# Designing an antibody Fv against a ribbon-helix-helix antitoxin

The target is a ribbon-helix-helix domain protein from Eubacteriales, the antitoxin component of a toxin-antitoxin system.

Target sequence: MLSKNVFIDGIERLVLEYKDKGFDMTKEKAEQWYSFMKNMSESEFNRKIDNCLMTCRRSPTMADVLDIKDNPNETQRPQIPYI

Starting Fv, with heavy (H:) and light (L:) chains each numbered sequentially: VH: QVQLQESGAELVRPGASVKLSCKASGYTVTFYEMNWVKQRPGQGLEWIGNIYPVLKLINYNQKFKDKATLTVDKSSNTAYIQLSSPTSEDSAVYYCTRRVDTFYYWGQGTTLTVSA VL: DIQLTQSPALMSASPGEKVTMTCSASSSINDVYWYQQKPRSSPKPWIYLTSNLASGVPARFSGSGSGTSYSLTISSMEAEDAATYYCQQGFDLSTTFGGGTKLELK

Every structure and every change in binding described here is computed rather than measured.

## H:Tyr52→Ile + H:Leu55→Arg + L:Asn30→Val

How would you characterise the impact of these mutations on the bound state? It is predicted to be greatly destabilised, so the starting design remains the incumbent, the best so far.

In CDR-H2, H:Tyr52 hydrogen-bonds to target Asn5 and rests against Ile8, while H:Leu55 packs on target Ile8, Glu12 and Met25. In CDR-L1, L:Asn30 hydrogen-bonds to target Glu42 and the Met1 backbone. The variant cannot be placed reliably on the target, perhaps because it disturbs all these footholds at once.

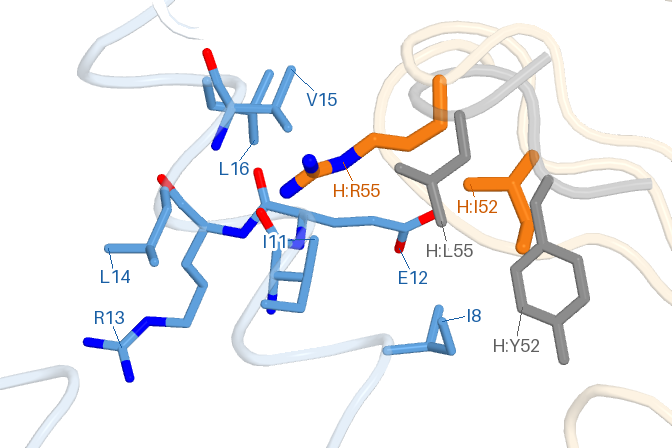
H:Leu55→Arg and H:Tyr52→Ile overlaid on the earlier design's pose near target Ile8, Glu12 and Val15, with old side chains gray, new ones orange and target residues blue. Throughout, dashed lines are the polar contacts of just the one model drawn; the text follows the consensus of the predictions, so the two can differ.

## H:Phe31→Arg + H:Tyr32→Gly

What is the binding outcome of this CDR-H1 pair? Improved binding is predicted, and the variant becomes the incumbent.

H:Phe31 packed on target Leu16. Arginine keeps that contact and adds a salt bridge to target Glu12. H:Tyr32 had no consistent partner, whereas the glycine backbone hydrogen-bonds to Glu12. Both changes plausibly suit this acidic spot on the helix, though their contributions cannot be separated.

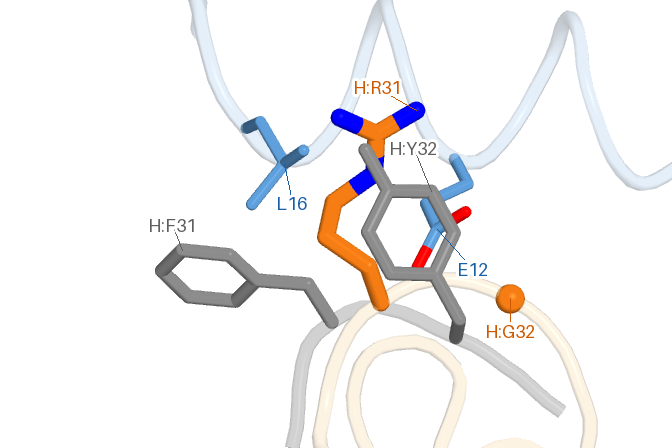
H:Phe31→Arg and H:Tyr32→Gly with target Glu12 and Leu16.

## H:Leu55→Asn

Is H:Leu55→Asn worth making? Probably not; binding is predicted to fall, and the leucine stays.

In the incumbent it covers target Ile8, Ile11, Glu12 and Val15. Asparagine only grazes Ile8 and Glu12, and H:Arg31 loses its salt bridge and sits near the like-charged target Arg13. A small polar amide seems a poor match for this largely hydrophobic patch.

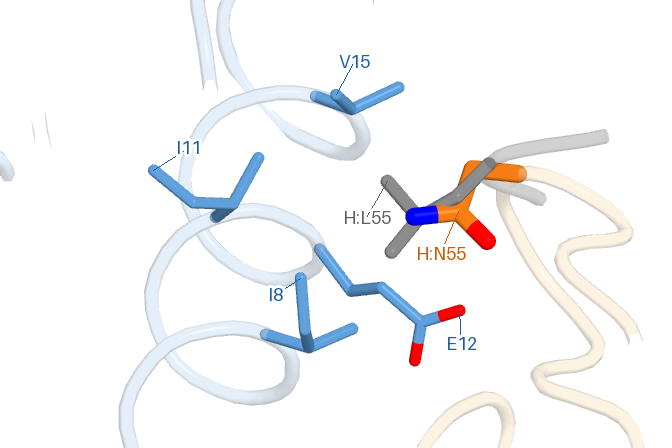
H:Leu55→Asn with target Ile8, Ile11, Glu12 and Val15.

## H:Glu33→Leu + H:Arg99→Ser

What do these mutations mean for target engagement? Probably much weaker engagement, so neither is kept.

H:Glu33 in CDR-H1 only brushes target Asn5. H:Arg99 in CDR-H3 packs on Asn5, hydrogen-bonds to its backbone and forms a salt bridge with target Asp9. No dependable bound arrangement emerges for the variant. Serine lacks arginine's reach and charge, but the new leucine may also matter.

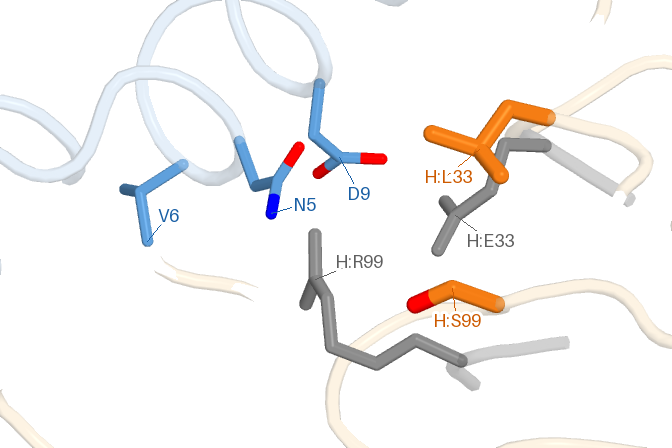
H:Arg99→Ser and H:Glu33→Leu with target Asn5, Val6 and Asp9.

## H:Thr30→Phe + H:Leu55→Ile

How does this pair affect the bound state? Its predicted stability is essentially unaltered, and the incumbent stands.

H:Thr30 in CDR-H1 skims target Glu12, and phenylalanine finds no lasting partner. H:Ile55 keeps target Ile8 and Glu12 but gives up Ile11 and Val15, while H:Arg31 leaves Leu16. The contacts do not explain why these losses cost so little.

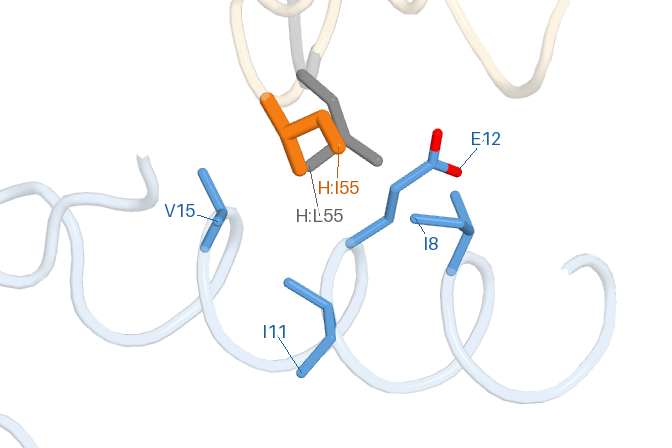
H:Leu55→Ile with target Ile8, Ile11, Glu12 and Val15.

## H:Tyr52→Trp

How would you characterise binding after H:Tyr52→Trp? The prediction is improved binding, and tryptophan is carried forward.

The tyrosine's hydrogen bond to target Asn5 disappears, but tryptophan packs on both Ile8 and Asp9. Its broader ring appears to gain more by covering the helix than the hydroxyl offered.

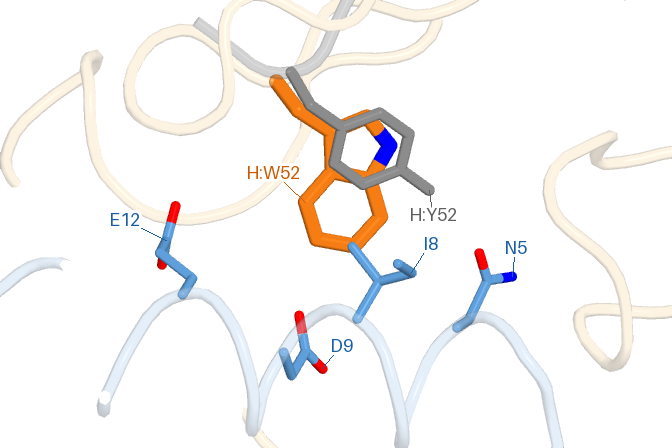
H:Tyr52→Trp with target Asn5, Ile8, Asp9 and Glu12.

## L:Ser28→Val + L:Asn30→Leu

Would these CDR-L1 mutations pay off? Probably not; a drop in binding is expected, and both are discarded.

L:Val28 packs on target Met1, which serine scarcely reached, and L:Leu30 packs on Met1 and Leu2. However, the asparagine's hydrogen bonds to target Glu42 and the Met1 backbone are gone, and H:Trp52 leaves Asp9. Extra hydrophobic contact apparently does not repay those losses.

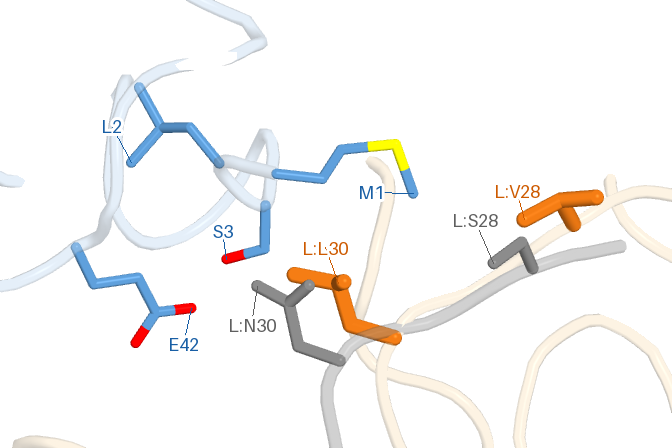
L:Asn30→Leu and L:Ser28→Val with target Met1, Leu2, Ser3 and Glu42.

## H:Gly32→Tyr + L:Phe91→Gln

What would you predict for target engagement here? Probably weaker engagement, leaving the incumbent in place.

Restoring H:Tyr32 trades the backbone hydrogen bond to target Glu12 for a glancing contact with Asp9. In CDR-L3, L:Gln91 keeps phenylalanine's contact with target Ser3 and its backbone bond to Lys4, but not its packing on Met1 and Leu2. The H:Arg31 salt bridge and the L:Asn30 bond to target Glu42 also go. Either mutation could be responsible.

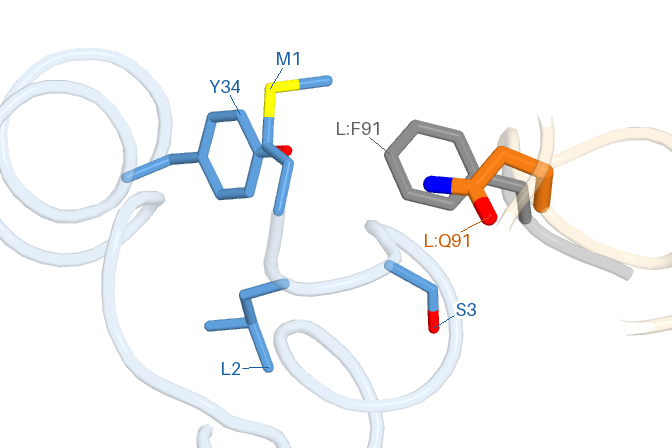
L:Phe91→Gln with target Met1, Leu2, Ser3 and Tyr34.

## H:Arg31→Asn + H:Leu55→Ala

What is the impact of this pair on the bound state? It is destabilised in the model, and the variant is set aside.

H:Asn31 keeps neither the salt bridge to target Glu12 nor the packing on Leu16. H:Ala55 still meets Glu12 but loses Ile8 and Val15. Both replacements are probably too short to span this helix face.

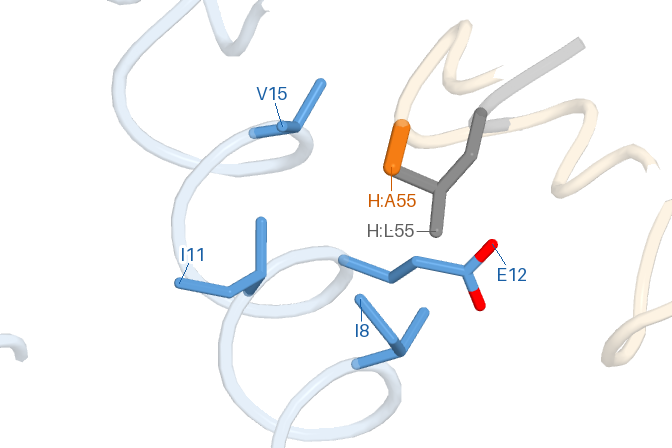
H:Leu55→Ala with target Ile8, Ile11, Glu12 and Val15.

## H:Glu33→Asp + H:Leu55→Ile + L:Leu93→Phe

What binding outcome follows from these mutations? Impaired binding is predicted, so the incumbent holds.

H:Asp33 brushes target Asn5, where glutamate now had no regular contact. L:Phe93 in CDR-L3 packs on target Lys4 and Ile8, as leucine did. H:Ile55 loses target Val15, H:Arg31 its bridge to Glu12, and H:Trp52 shifts from Asp9 to Asn5. A new salt bridge from L:Asp92 to target Lys4 apparently cannot compensate.

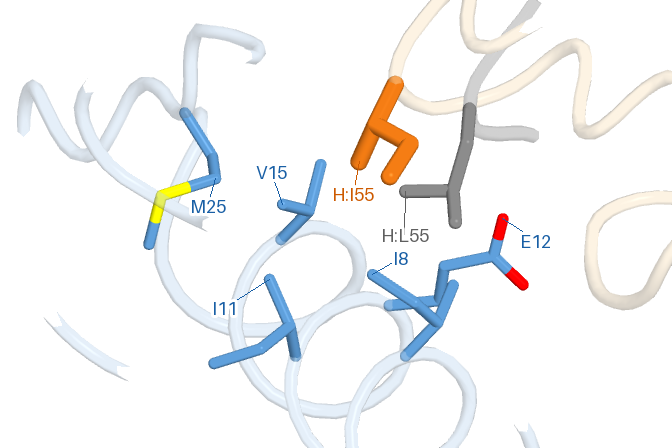
H:Leu55→Ile with target Ile8, Ile11, Glu12, Val15 and Met25.

## H:Leu55→Lys

Is H:Leu55→Lys worth a try? Probably not; binding is predicted to fall sharply, and leucine is retained.

Lysine makes a backbone hydrogen bond to target Glu12 but no salt bridge, and the packing on Ile8, Glu12 and Val15 is lost. H:Arg31 and H:Gly32 also release Glu12. Even beside an acidic residue, this position seems to need hydrophobic packing rather than charge.

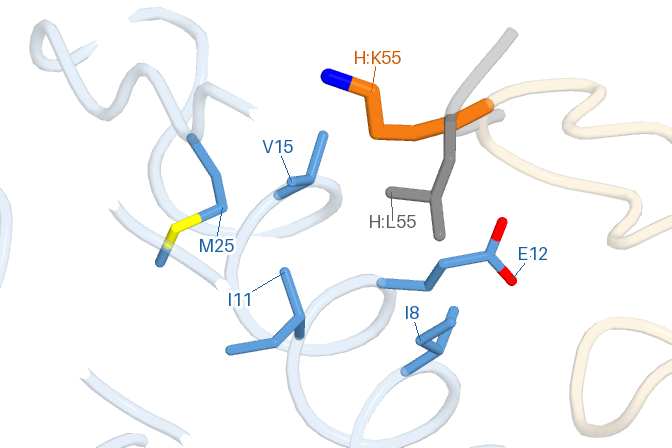
H:Leu55→Lys with target Ile8, Ile11, Glu12, Val15 and Met25.

## H:Glu33→Asp + L:Gly90→Asp

What consequence would this pair have for engagement? Probably much stronger engagement, and the variant takes over as incumbent.

In CDR-L3, L:Gly90 hydrogen-bonded to target Asn5 through its backbone, whereas aspartate uses its side chain, a good acceptor for an amide. H:Trp52 gains packing on target Glu12, while L:Asp92 loses a backbone bond to Asn5. Neither acid at H:33 holds the target steadily. These modest changes do not fully explain so large a gain, and neither mutation is tested alone.

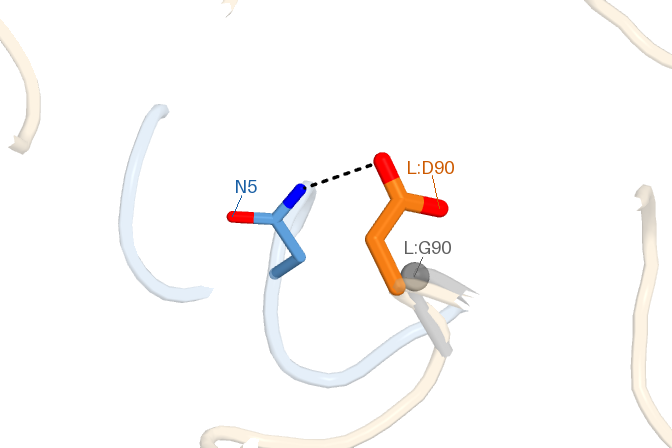
L:Gly90→Asp with target Asn5.

## H:Arg99→Tyr + L:Asp90→Asn

How does the bound state respond to these mutations? It is predicted to be destabilised, and both are dropped.

H:Arg99 by now only skims target Asn5 and Val6, and tyrosine likewise skims Asn5. L:Asn90 loses the aspartate's hydrogen bond, merely brushing target Ser3 and Asn5. That may be the cost, though removing the arginine's charge could also contribute.

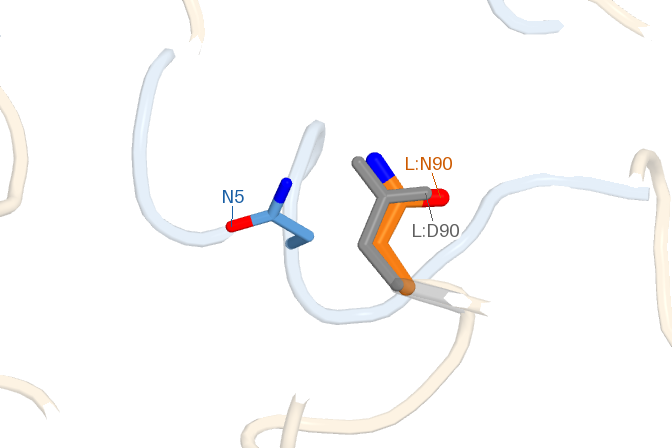
L:Asp90→Asn with target Asn5.

## L:Ser94→Pro

How would you describe binding after L:Ser94→Pro? Predicted binding is about unchanged, so serine stays.

Neither residue at this CDR-L3 position keeps contact with the target. Nearby, L:Leu93 leaves target Lys4 and Ile8, and L:Phe91 loses a backbone bond to Asn5. In exchange, L:Asp90 packs on Asn5, L:Asp92 packs on Lys4, and H:Arg99 bridges to target Glu42. The gains and losses seem to cancel.

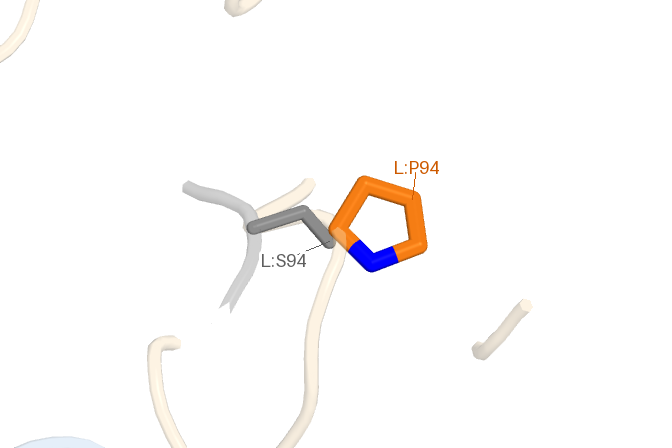
Close-up of L:Ser94→Pro, with no target residue near enough to be drawn.

## H:Trp52→Phe

Would H:Trp52→Phe be worthwhile? Probably not; a large loss of binding is predicted, and tryptophan remains.

Tryptophan spans target Ile8, Asp9 and Glu12, while phenylalanine reaches only Ile8. Together with the earlier tyrosine comparison, this suggests that ring size matters here beyond simply being aromatic.

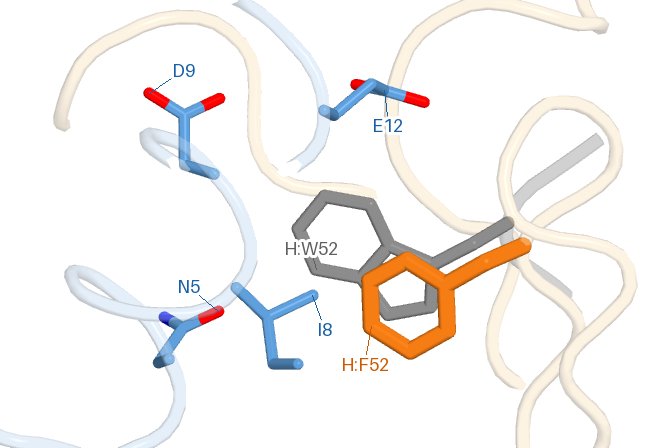
H:Trp52→Phe with target Asn5, Ile8, Asp9 and Glu12.

## H:Leu55→Ala + L:Asn30→Glu + L:Phe91→Val

What would these mutations do to target engagement? Probably weaken it greatly, so none is adopted.

The modelled complex is too uncertain to assign new contacts. Alanine and valine shrink side chains that packed on target Ile11, Glu12 and Val15, and on Met1, Leu2 and Ser3, respectively. L:Glu30 puts an acid where asparagine hydrogen-bonded to target Glu42, which might cause repulsion.

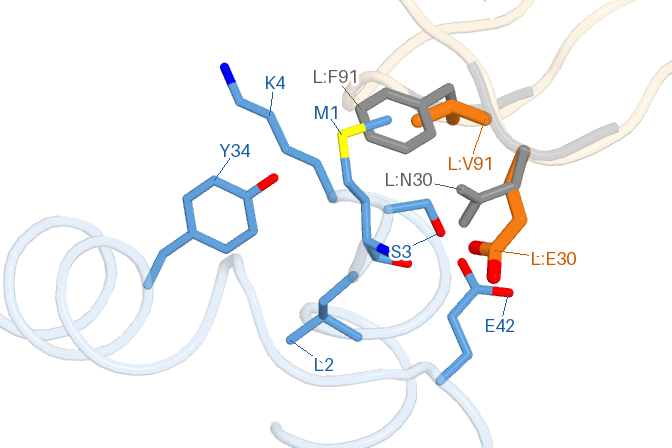
L:Phe91→Val and L:Asn30→Glu overlaid on the earlier design's pose near target Met1, Leu2, Ser3 and Glu42.

## H:Leu55→Ile + L:Asn30→Lys + L:Asp92→Leu

How would you judge their impact on the bound state? It is predicted to be strongly destabilised, and the incumbent is kept.

H:Ile55 retains target Glu12 but loses Ile11 and Val15. L:Lys30 gives up the hydrogen bonds to target Met1 and Glu42 without forming a salt bridge. In CDR-L3, L:Asp92 hardly met the target, whereas leucine packs on target Phe7, Glu31 and Tyr34 and makes a backbone bond to Lys4. Yet L:Phe91 leaves target Met1 and Leu2, suggesting that the new contacts displace more useful ones.

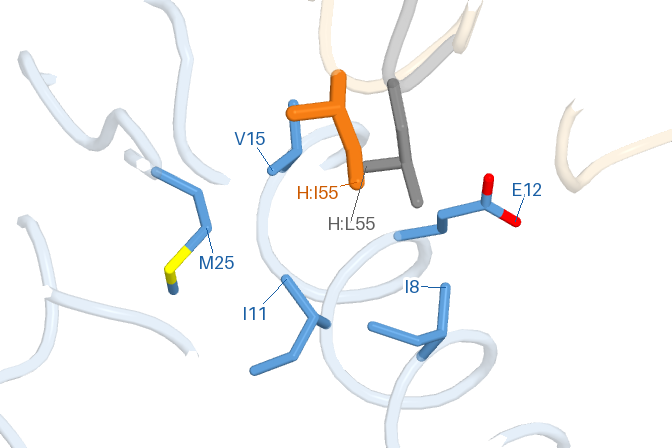
H:Leu55→Ile with target Ile8, Ile11, Glu12, Val15 and Met25.

## L:Asp31→Asn + L:Ser94→Pro + L:Thr95→Tyr

What is the binding outcome of these light-chain mutations? Improved binding is predicted, and all are carried forward.

L:31 in CDR-L1 and L:94 make no sustained target contact before or after. In CDR-L3, L:Tyr95 packs on and hydrogen-bonds to target Asn5, which threonine did not engage. H:Leu57 picks up target Ile8 as L:Leu93 leaves it. Since proline alone changed little, tyrosine is a plausible source of the gain, though it is not isolated from L:Asn31.

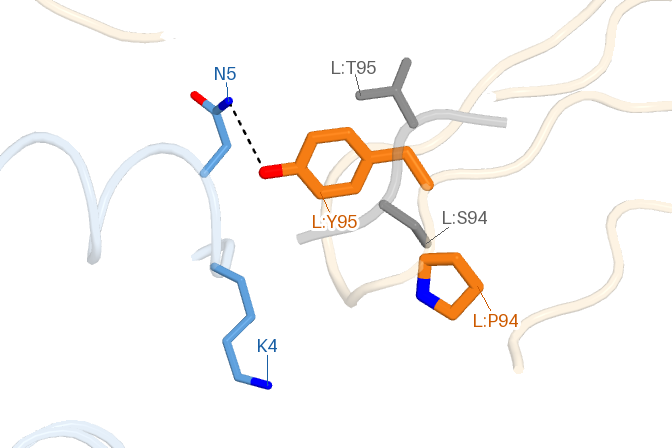
L:Thr95→Tyr and L:Ser94→Pro with target Lys4 and Asn5.

## What the target asks of a binder

That last variant is the best overall, with a confidently modelled interface and far better predicted binding than the start. It carries H:Phe31→Arg + H:Tyr32→Gly + H:Glu33→Asp + H:Tyr52→Trp + L:Asp31→Asn + L:Gly90→Asp + L:Ser94→Pro + L:Thr95→Tyr.

Final sequence: VH: QVQLQESGAELVRPGASVKLSCKASGYTVTRGDMNWVKQRPGQGLEWIGNIWPVLKLINYNQKFKDKATLTVDKSSNTAYIQLSSPTSEDSAVYYCTRRVDTFYYWGQGTTLTVSA VL: DIQLTQSPALMSASPGEKVTMTCSASSSINNVYWYQQKPRSSPKPWIYLTSNLASGVPARFSGSGSGTSYSLTISSMEAEDAATYYCQQDFDLPYTFGGGTKLELK

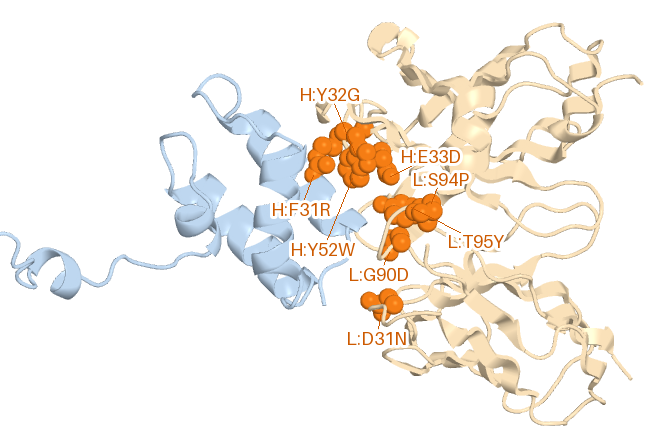
The whole final complex, with the target pale blue, the binder pale orange and side chains that differ from the start as orange spheres.

Along the target helix from Ile8 to Leu16, the predictions favor a large ring, tryptophan, at H:52 and leucine at H:55 against Glu12 and Val15. They also favor arginine at H:31, which finally bridges target Asp9 and Glu12 despite nearby Arg13, paired with glycine at H:32.

At the target's N-terminus, they favor phenylalanine at L:91 over Met1 to Ser3, and asparagine at L:30 to hydrogen-bond with Met1 and Glu42. Aspartate at L:90 and tyrosine at L:95 meet target Asn5, while L:Asp92 and H:Arg99 pair with target Lys4 and Glu42, respectively. Support for these choices comes from combined mutations and modelled contacts, so it is less direct than for H:52 and H:55.

The predictions argue against a smaller ring at H:52, a polar or charged residue at H:55, and giving up the hydrogen bonds of L:Asn30 or the packing of L:Phe91 in exchange for new contacts nearby.